Nanobody design against an archaeal MarR family regulator

The nanobody covers a mostly helical surface of its target, an archaeal MarR family transcriptional regulator, where hydrophobic side chains lie among lysines, acidic residues and amides. All structures and all changes in binding described here are computed, not measured.

Target sequence: MRISKEKKDKISEQILAYLYSINPKPAFTAHIAREIARDEEFVKKLLMKLKKKGLVTQIKKNPQGIDYSRRIRWKLSSQAYKIYKQNQ

Starting nanobody: QVQLQESGGGLVQAGGSLRLSCAGSGRNLDPIRMAWFRQAPGKEREFVSSIITILGLAVYRDSVKGRFTIARDNAANAVYLQMNSLKPEDTAVYYCAAGETLGGYDYWGQGTQVTVSS

The two are predicted to dock like this:
């Protein structure tokens, strides 16, 4: 897949802006992808990268539970939310 | 190997302006945050400003708000610090820093001297 760093960064900014607008409500990956009109698997890959960078957190139900019917939810990390809020 | 290189320091009269630049190079350098710190002789290094690279959102030390502006070059891992209305207390060595996560700063430059005379 050949998507430029600049385009990936722009899409990541759209994800973060959406999560800010609904904070503190978490959102499913599919819902985020629909809101920004992007492919869900691509959005999930970007969300995983943003998690590694400390910008978002996954909402997990149970560390040892089996959840075969559940999908991943996301929200801004506390640090990212503070930075966003300070710049509003 | 990641390297940060500052430039743009020098001697300036109070009330003047300087523009610091920081260029990053290195394999797989993809920082989420870049920042400026400064250290005057005999004092601890202190935070000046940072920018979240994806978001372009800046944070400033209170004493420099309205006088300093941090900006990022969209095409490179580079940041700039525009310093206006300089005061003698701004005299310090200015360091560029980069963090791969919001947890801290992993890379530091060698520093550039800024001297503000009265």
């Amino acid at each position: 897949m050949r998507i430029s760093k600049e385009k990936k960064d722009k899409i990541s900014e759209q994800i973060l802006a959406y999560l800010y607008s609904i904070n503190p409500k978490p959102a499913f990956t599919a819902h985020i992808a629909r809101e920004i009109a992007r492919d869900e698997e691509f959005v999930k890959k970007l969300l995983m990268k943003l998690k590694k960078k400390g910008l978002v957190t996954q909402i997990k139900k149970n560390p040892q539970g089996i959840d075969y019917s559940r999908r991943i939810r996301w929200k801004l990390s506390s640090q990212a939310y503070k930075i966003y809020k300070q710049n509003q | 190997q990641v390297q940060l290189q500052e430039s743009g320091g020098g001697l300036v009269q109070a009330g003047g302006s300087l523009r610091l630049s920081c260029a990053g190079s290195g394999r797989n350098l993809d920082p989420i945050r870049m920042a400026w710190f400064r250290q005057a002789p005999g004092k601890e290094r202190e935070f000046v400003s940072s920018i979240i690279t994806i978001l372009g959102l800046a944070v400033y030390r209170d004493s420099v708000k309205g006088r300093f502006t941090i900006a990022r070059d969209n095409a490179a891992n580079a940041v700039y610090l525009q310093m206006n209305s300089l005061k003698p207390e701004d005299t310090a060595v200015y360091y560029c820093a980069a963090g791969e996560t919001l947890g801290g700063y992993d890379y530091w430059g060698q520093g550039t001297q800024v001297t503000v005379s009265s």

Numbering is sequential along each chain and follows no antibody scheme. Of the binder's loops, CDR1 meets target Lys5 and Lys53, CDR2 spans the target helices bearing Glu13 and Tyr84, and CDR3 lies against target Lys53 and Gln79. Each trial changes the binder and is compared with the baseline, the best design so far.

Problem 1. In CDR1, Asp30 forms salt bridges with target Lys5, Lys49 and Lys53. In CDR2, Ile54 rests against target Asp9 and Ser12. What do D30W and I54R do together?

Solution. The variant ranks far worse, and the baseline stays. No reliable pose emerges. Removing an acid from among lysines may be costly, but the arginine could also be responsible.

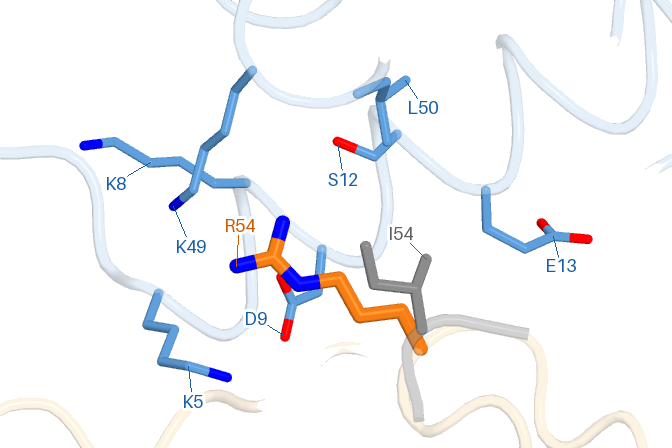
I54R overlaid on the baseline pose near target Asp9, Ser12 and Glu13, with the old side chain gray, the new one orange and target residues blue. In every panel, a dashed line is a polar contact in that particular model; only those that persist from model to model count as bonds in the text.

Problem 2. Gly103 in CDR3 makes no lasting contact with the target. How does G103N fare?

Solution. Predicted binding is essentially unchanged, so the glycine stays. Asn103 only grazes target Gln79, probably too lightly to matter.

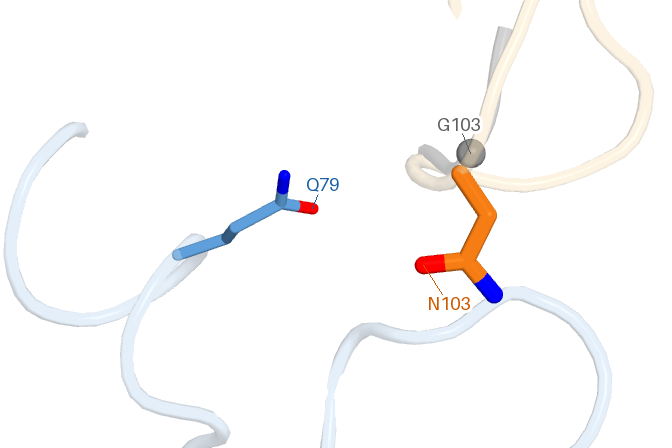
G103N beside target Gln79.

Problem 3. Val59 in CDR2 brushes target Gln86, and Glu100 in CDR3 brushes target Lys53. What follows from V59P with E100Y?

Solution. The pair is predicted to impair binding and is dropped. The pose is uncertain. Proline might distort the backbone, or the binder might miss a negative charge near the lysine.

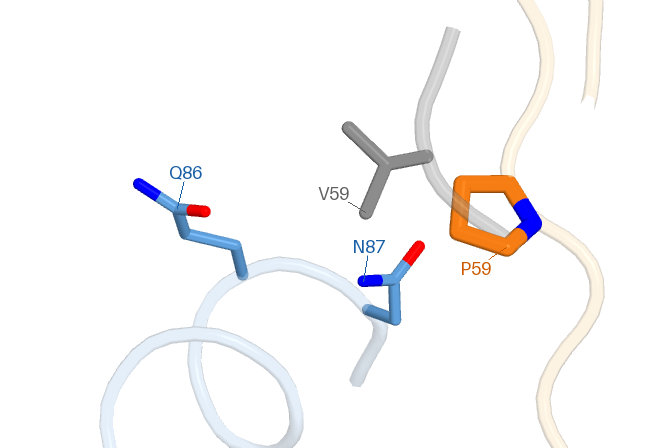
V59P near target Gln86 and Asn87.

Problem 4. In CDR2, Leu57 lies against target Ile83, Tyr84 and Asn87, and the Ala58 backbone hydrogen-bonds to that asparagine. How do L57F and A58E rank?

Solution. They rank about level with the baseline and are not kept. Phe57 has the same partners, while Glu58 loses the hydrogen bond. Binder Leu102 gains contact with target Ile83 and binder Leu55 loses target Glu13, so gains and losses may cancel.

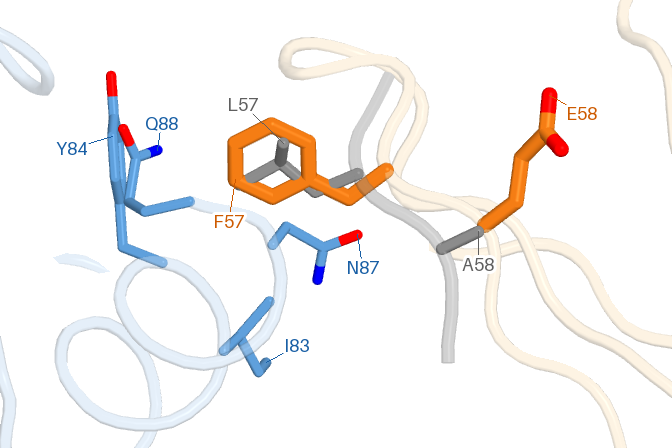
L57F and A58E with target Ile83, Tyr84 and Asn87.

Problem 5. In CDR1, Pro31 has no stable target contact, while Ile32 sits against target Lys53 and Leu55. What is the effect of P31I with I32V?

Solution. The pair is predicted to improve binding and joins the baseline. Val32 keeps both partners, Ile31 finds none, and binder Asp30 loses a backbone hydrogen bond to target Lys53. These contacts do not explain the gain.

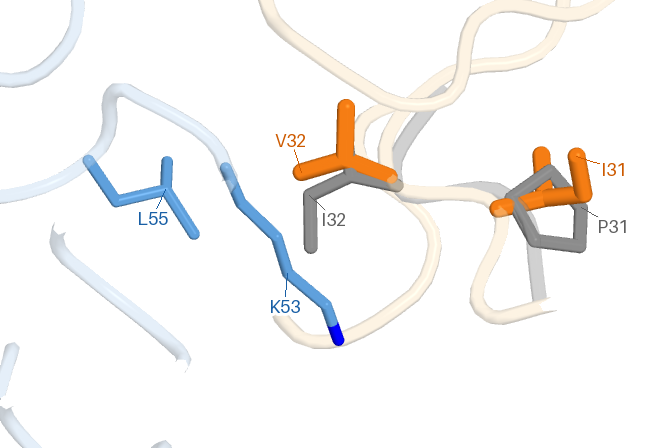
P31I and I32V with target Lys53 and Leu55.

Problem 6. Val32 now touches target Lys53 and Leu55, and binder Gly103 still lacks a steady partner. What happens with V32E and G103T?

Solution. This design ranks worse and is set aside. Glu32 keeps both contacts and adds a salt bridge to target Lys53, while Thr103 skims target Gln79. However, binder Leu55 loses target Glu13, and binder Leu102 loses target Gly54. The salt bridge may not repay the lost packing or the cost of placing a charge against leucine.

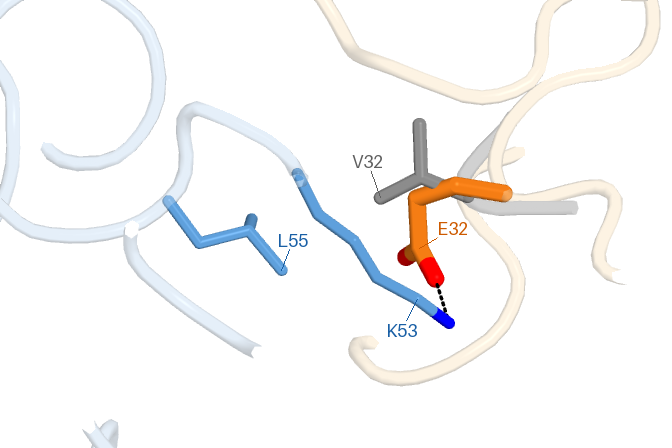
V32E beside target Lys53 and Leu55.

Problem 7. Ile52 in CDR2 leans on target Ile83, and Val32 on target Lys53 and Leu55. How does V32D with I52V compare?

Solution. It ranks far worse, leaving the baseline in place. No dependable pose is found. Aspartate may suit a partly hydrophobic site poorly, and valine may be too short to pack well against target Ile83.

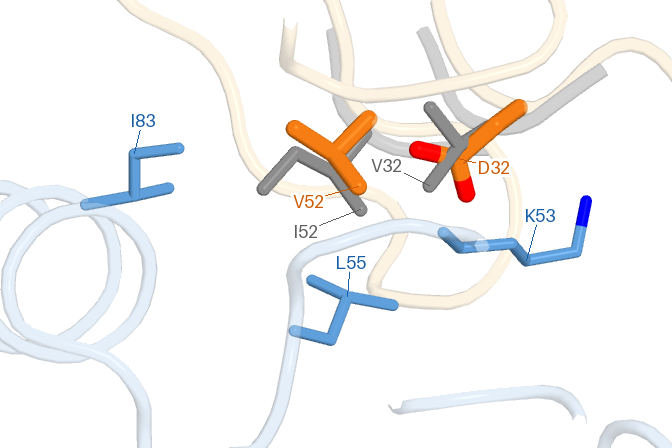
V32D and I52V with target Lys53, Leu55 and Ile83.

Problem 8. In this baseline, Asp30 only grazes target Lys5 and Lys53. Leu102 in CDR3 nestles against target Gly54, Leu55 and Gln79, with backbone hydrogen bonds to target Lys53 and Gln79. What do D30W and L102S do?

Solution. They are predicted to impair binding greatly and are discarded. The binder's placement is uncertain. Small, polar serine probably cannot replace leucine's packing, although the tryptophan may also contribute.

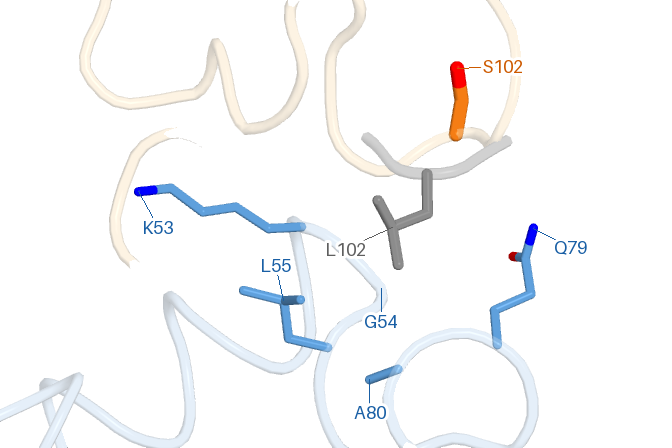
L102S overlaid on the baseline pose near target Gly54, Leu55 and Gln79.

Problem 9. Asp30 lightly touches target Lys5 and Lys53, and Ile54 meets target Asp9 and Ser12. What comes of D30L with I54H?

Solution. The baseline stays, as the variant ranks far worse and has no reliable pose. Like trial 1, this removes the CDR1 acid and makes position 54 more polar, so the two possible causes remain entangled.

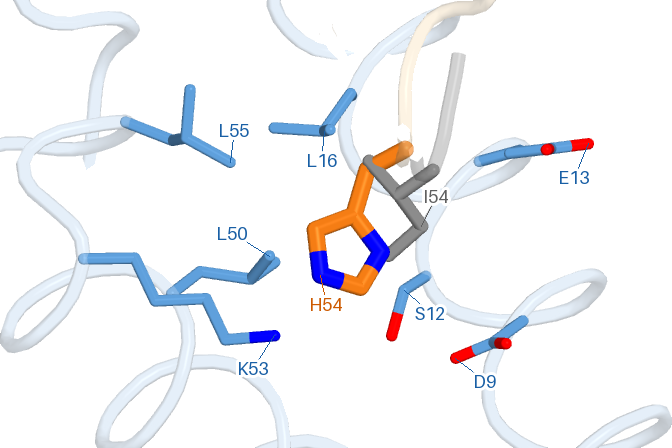
I54H among target Asp9, Ser12, Glu13 and Leu16.

Problem 10. Binder Ile52 makes a hydrophobic contact with target Ile83. What does I52W do alone?

Solution. It is predicted to impair binding severely and is not kept. No convincing pose results, and the likeliest reading is that the large indole ring does not fit here.

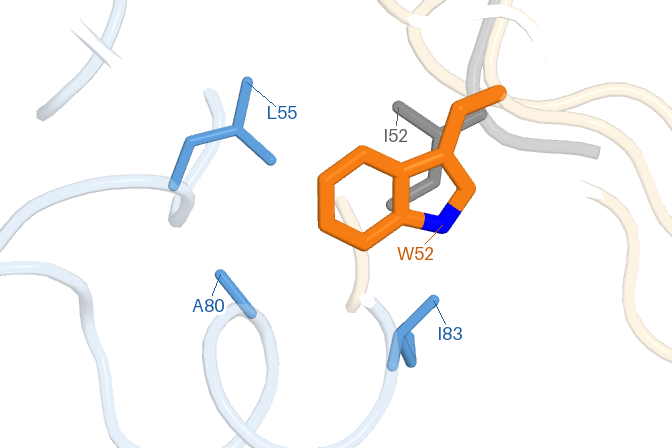
I52W near target Leu55, Ala80 and Ile83.

Problem 11. With Ile52 against target Ile83 and Glu100 just reaching target Lys53, how do I52H and E100R fare?

Solution. They rank far worse and are dropped. The pose is unresolved. A polar ring may suit the hydrophobic contact poorly, and arginine may be repelled by the lysine.

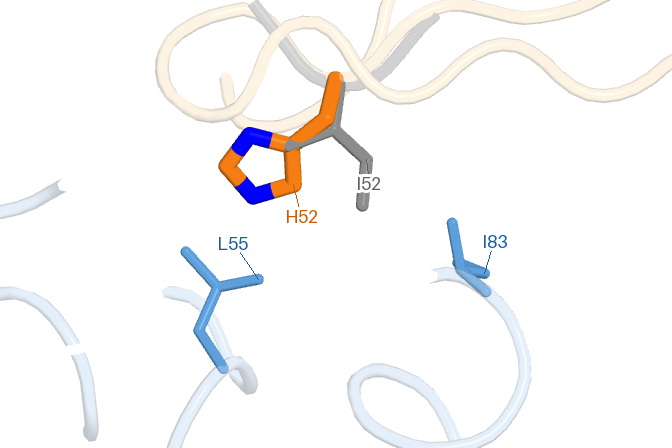
I52H overlaid on the baseline pose beside target Leu55 and Ile83.

Problem 12. Thr101 in CDR3 rests on target Lys53, and Ile52 on target Ile83. What results from I52V with T101L?

Solution. The pair is predicted to impair binding sharply, so the baseline holds. There is no trustworthy pose. Both trials containing I52V fare badly, which casts suspicion on the shorter side chain, but neither isolates it.

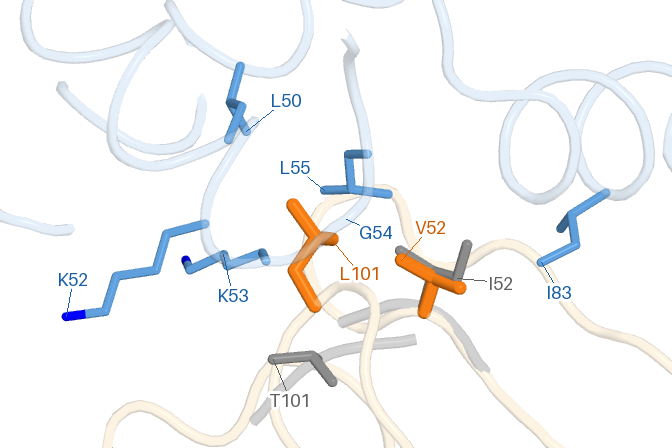
I52V and T101L overlaid on the baseline pose near target Lys53, Leu55 and Ile83.

Problem 13. Leu57 currently contacts target Tyr84 and Asn87, while Glu100 brushes target Lys53. How do L57M and E100G rank?

Solution. They rank far worse, and neither is kept. Without a dependable pose, contacts offer no explanation. Glycine might loosen CDR3, and every replacement of Glu100 so far accompanies a loss, though always alongside another change.

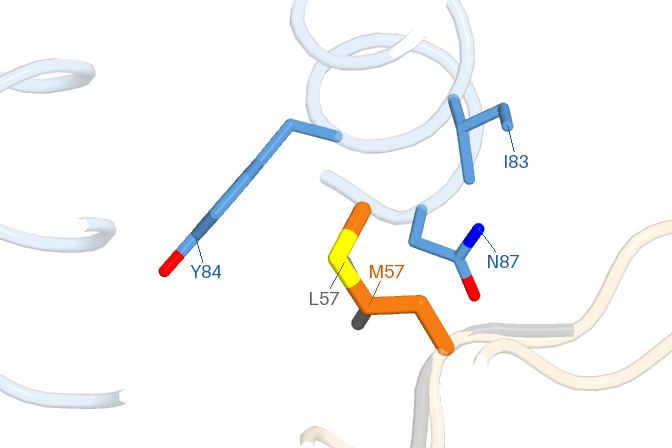
L57M overlaid on the baseline pose by target Ile83, Tyr84 and Asn87.

Problem 14. Ile54 touches target Asp9 and Ser12, and the Ala58 backbone hydrogen-bonds to target Asn87. What do I54L and A58T do?

Solution. The variant ranks better and becomes the baseline. Leu54 lies against target Asp9 and Glu13. Thr58 keeps the backbone bond and adds another hydrogen bond to target Asn87. Leucine's different branching, threonine's hydroxyl or both may help.

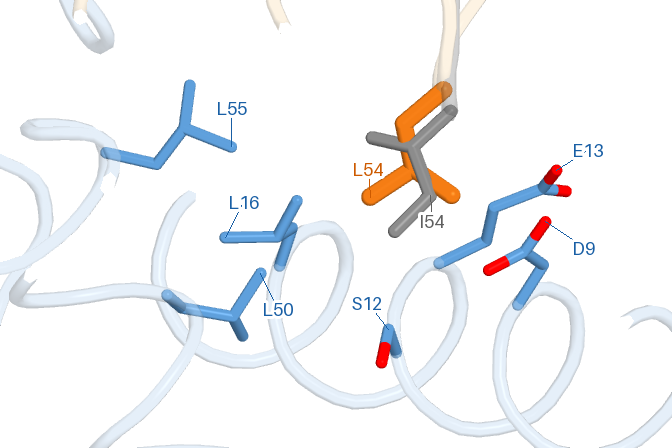
I54L among target Asp9, Ser12, Glu13 and Leu16.

Problem 15. Leu57 now lies across target Ile83, Tyr84 and Asn87. What is the effect of L57P?

Solution. This change is predicted to improve binding and is carried forward. Pro57 keeps the same partners. Binder Leu54 gains packing with target Leu16 and a backbone hydrogen bond to target Tyr84. Binder Leu55 loses target Leu16 but gains a backbone hydrogen bond to target Glu13. Proline restricts the backbone and may hold CDR2 in a shape that fits both helices.

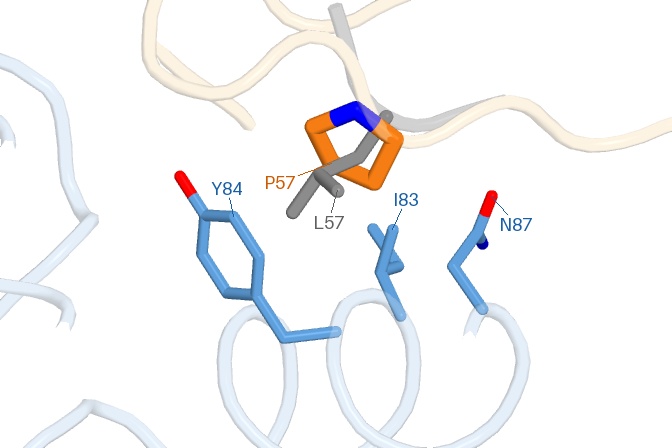
L57P beside target Ile83, Tyr84 and Asn87.

Problem 16. Met34 in CDR1 has no lasting target contact, and Ile52 now touches target Leu55 and Ile83. How does M34W with I52L compare?

Solution. It ranks better, and both changes enter the baseline. Leu52 contacts target Ile83 and Tyr84, while Trp34 has no steady partner. Leucine keeps isoleucine's size and hydrophobicity in a shape that may fit better, though tryptophan could help from within the nanobody.

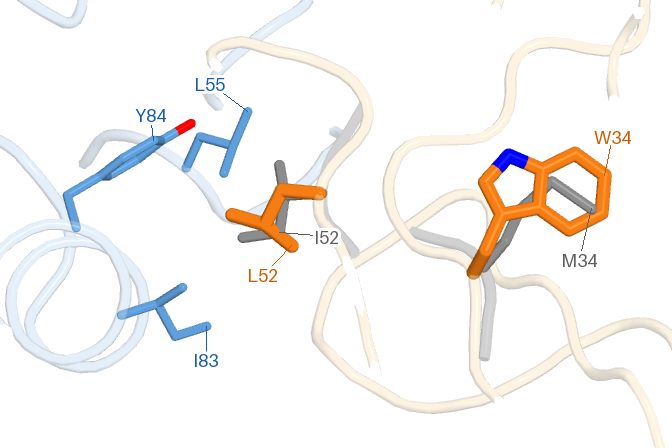
I52L and M34W with target Leu55, Ile83 and Tyr84.

Problem 17. Leu29 in CDR1 just reaches target Lys5. What does L29Y do?

Solution. The ranking hardly moves, and the leucine stays. Tyr29 makes no persistent target contact, suggesting that this position contributes little.

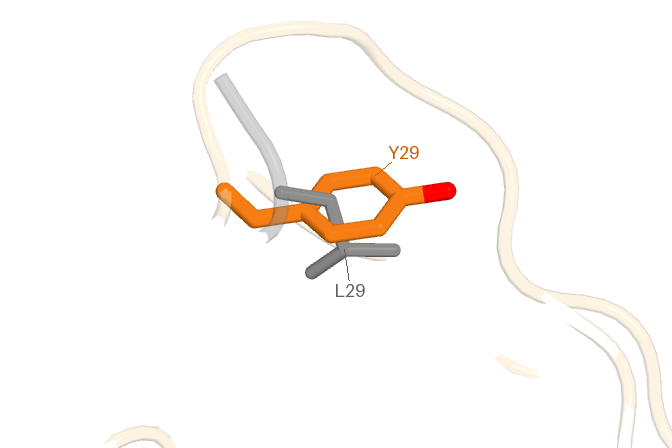
L29Y, with no target residue close enough to be drawn.

Problem 18. Arg33 in CDR1 grazes target Gln79, and Pro57 sits against target Ile83, Tyr84 and Asn87. What follows from R33H with P57I?

Solution. The pair is predicted to impair binding greatly and is discarded. His33 has no steady contact, while Ile57 keeps proline's partners. Despite some new packing elsewhere, binder Leu52 loses target Ile83 and Tyr84, and binder Leu54 loses its backbone bond to that tyrosine. This fits a loop-shaping role for proline, although R33H may share the blame.

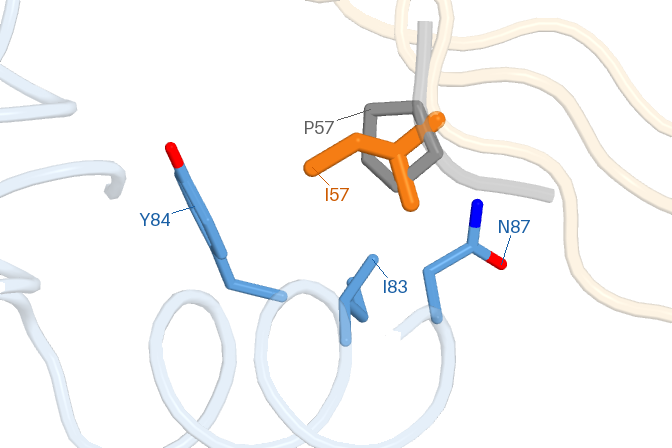
P57I beside target Ile83, Tyr84 and Asn87.

Problem 19. Leu54 contacts target Asp9, Glu13 and Leu16, and Leu102 contacts target Gly54, Leu55, Gln79 and Ala80. Both also make backbone hydrogen bonds. How do L54W and L102R fare?

Solution. They rank far worse, and the baseline stands. No reliable pose emerges. Tryptophan may crowd its site, and arginine brings charge to a largely nonpolar one, so either could be responsible.

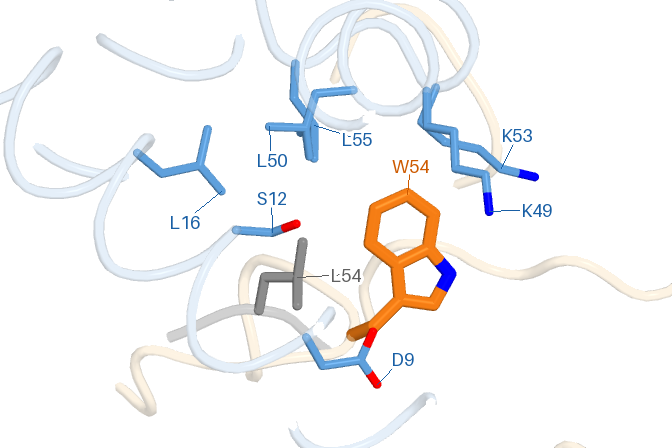
L54W among target Asp9, Ser12, Leu16 and Leu50.

The best design comes from trial 16 and ranks far better than the start, with a confidently predicted interface. It carries P31I, I32V, M34W, I52L, I54L, L57P and A58T.

Final nanobody: QVQLQESGGGLVQAGGSLRLSCAGSGRNLDIVRWAWFRQAPGKEREFVSSILTLLGPTVYRDSVKGRFTIARDNAANAVYLQMNSLKPEDTAVYYCAAGETLGGYDYWGQGTQVTVSS

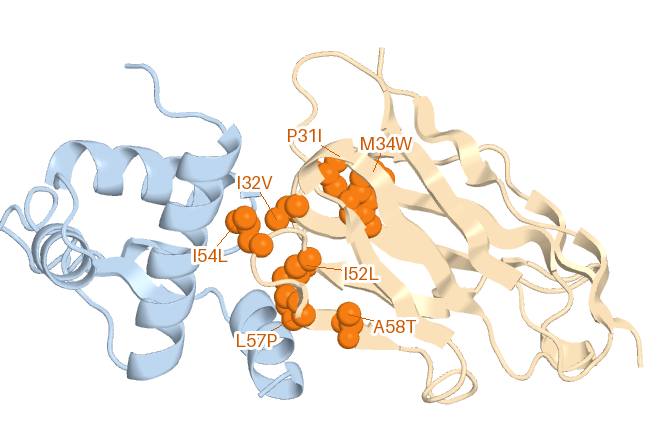
The whole final complex, with the target pale blue, the binder pale orange and side chains that differ from the start as orange spheres.

For this target, the predictions favor moderately sized aliphatic side chains supported by backbone hydrogen bonds. CDR2 carries much of the interface: Leu52 meets target Ile83 and Tyr84, while binder Leu54 and Leu55 bridge target Glu13 and Tyr84. Proline at binder position 57 is the only improvement shown in isolation, and Thr58 offers a hydroxyl to target Asn87. Around target Lys53, the favored binder keeps an acid at position 30 for salt bridges, a small hydrophobic residue at 32, threonine at 101 and leucine at 102.

The clearest thing to avoid is tryptophan at binder position 52. With less certainty, because the changes come in pairs, the predictions also disfavor valine or histidine at 52, acids at 32, aromatic or charged residues at 54, polar residues at 102, and the loss of Asp30, Pro57 or Glu100.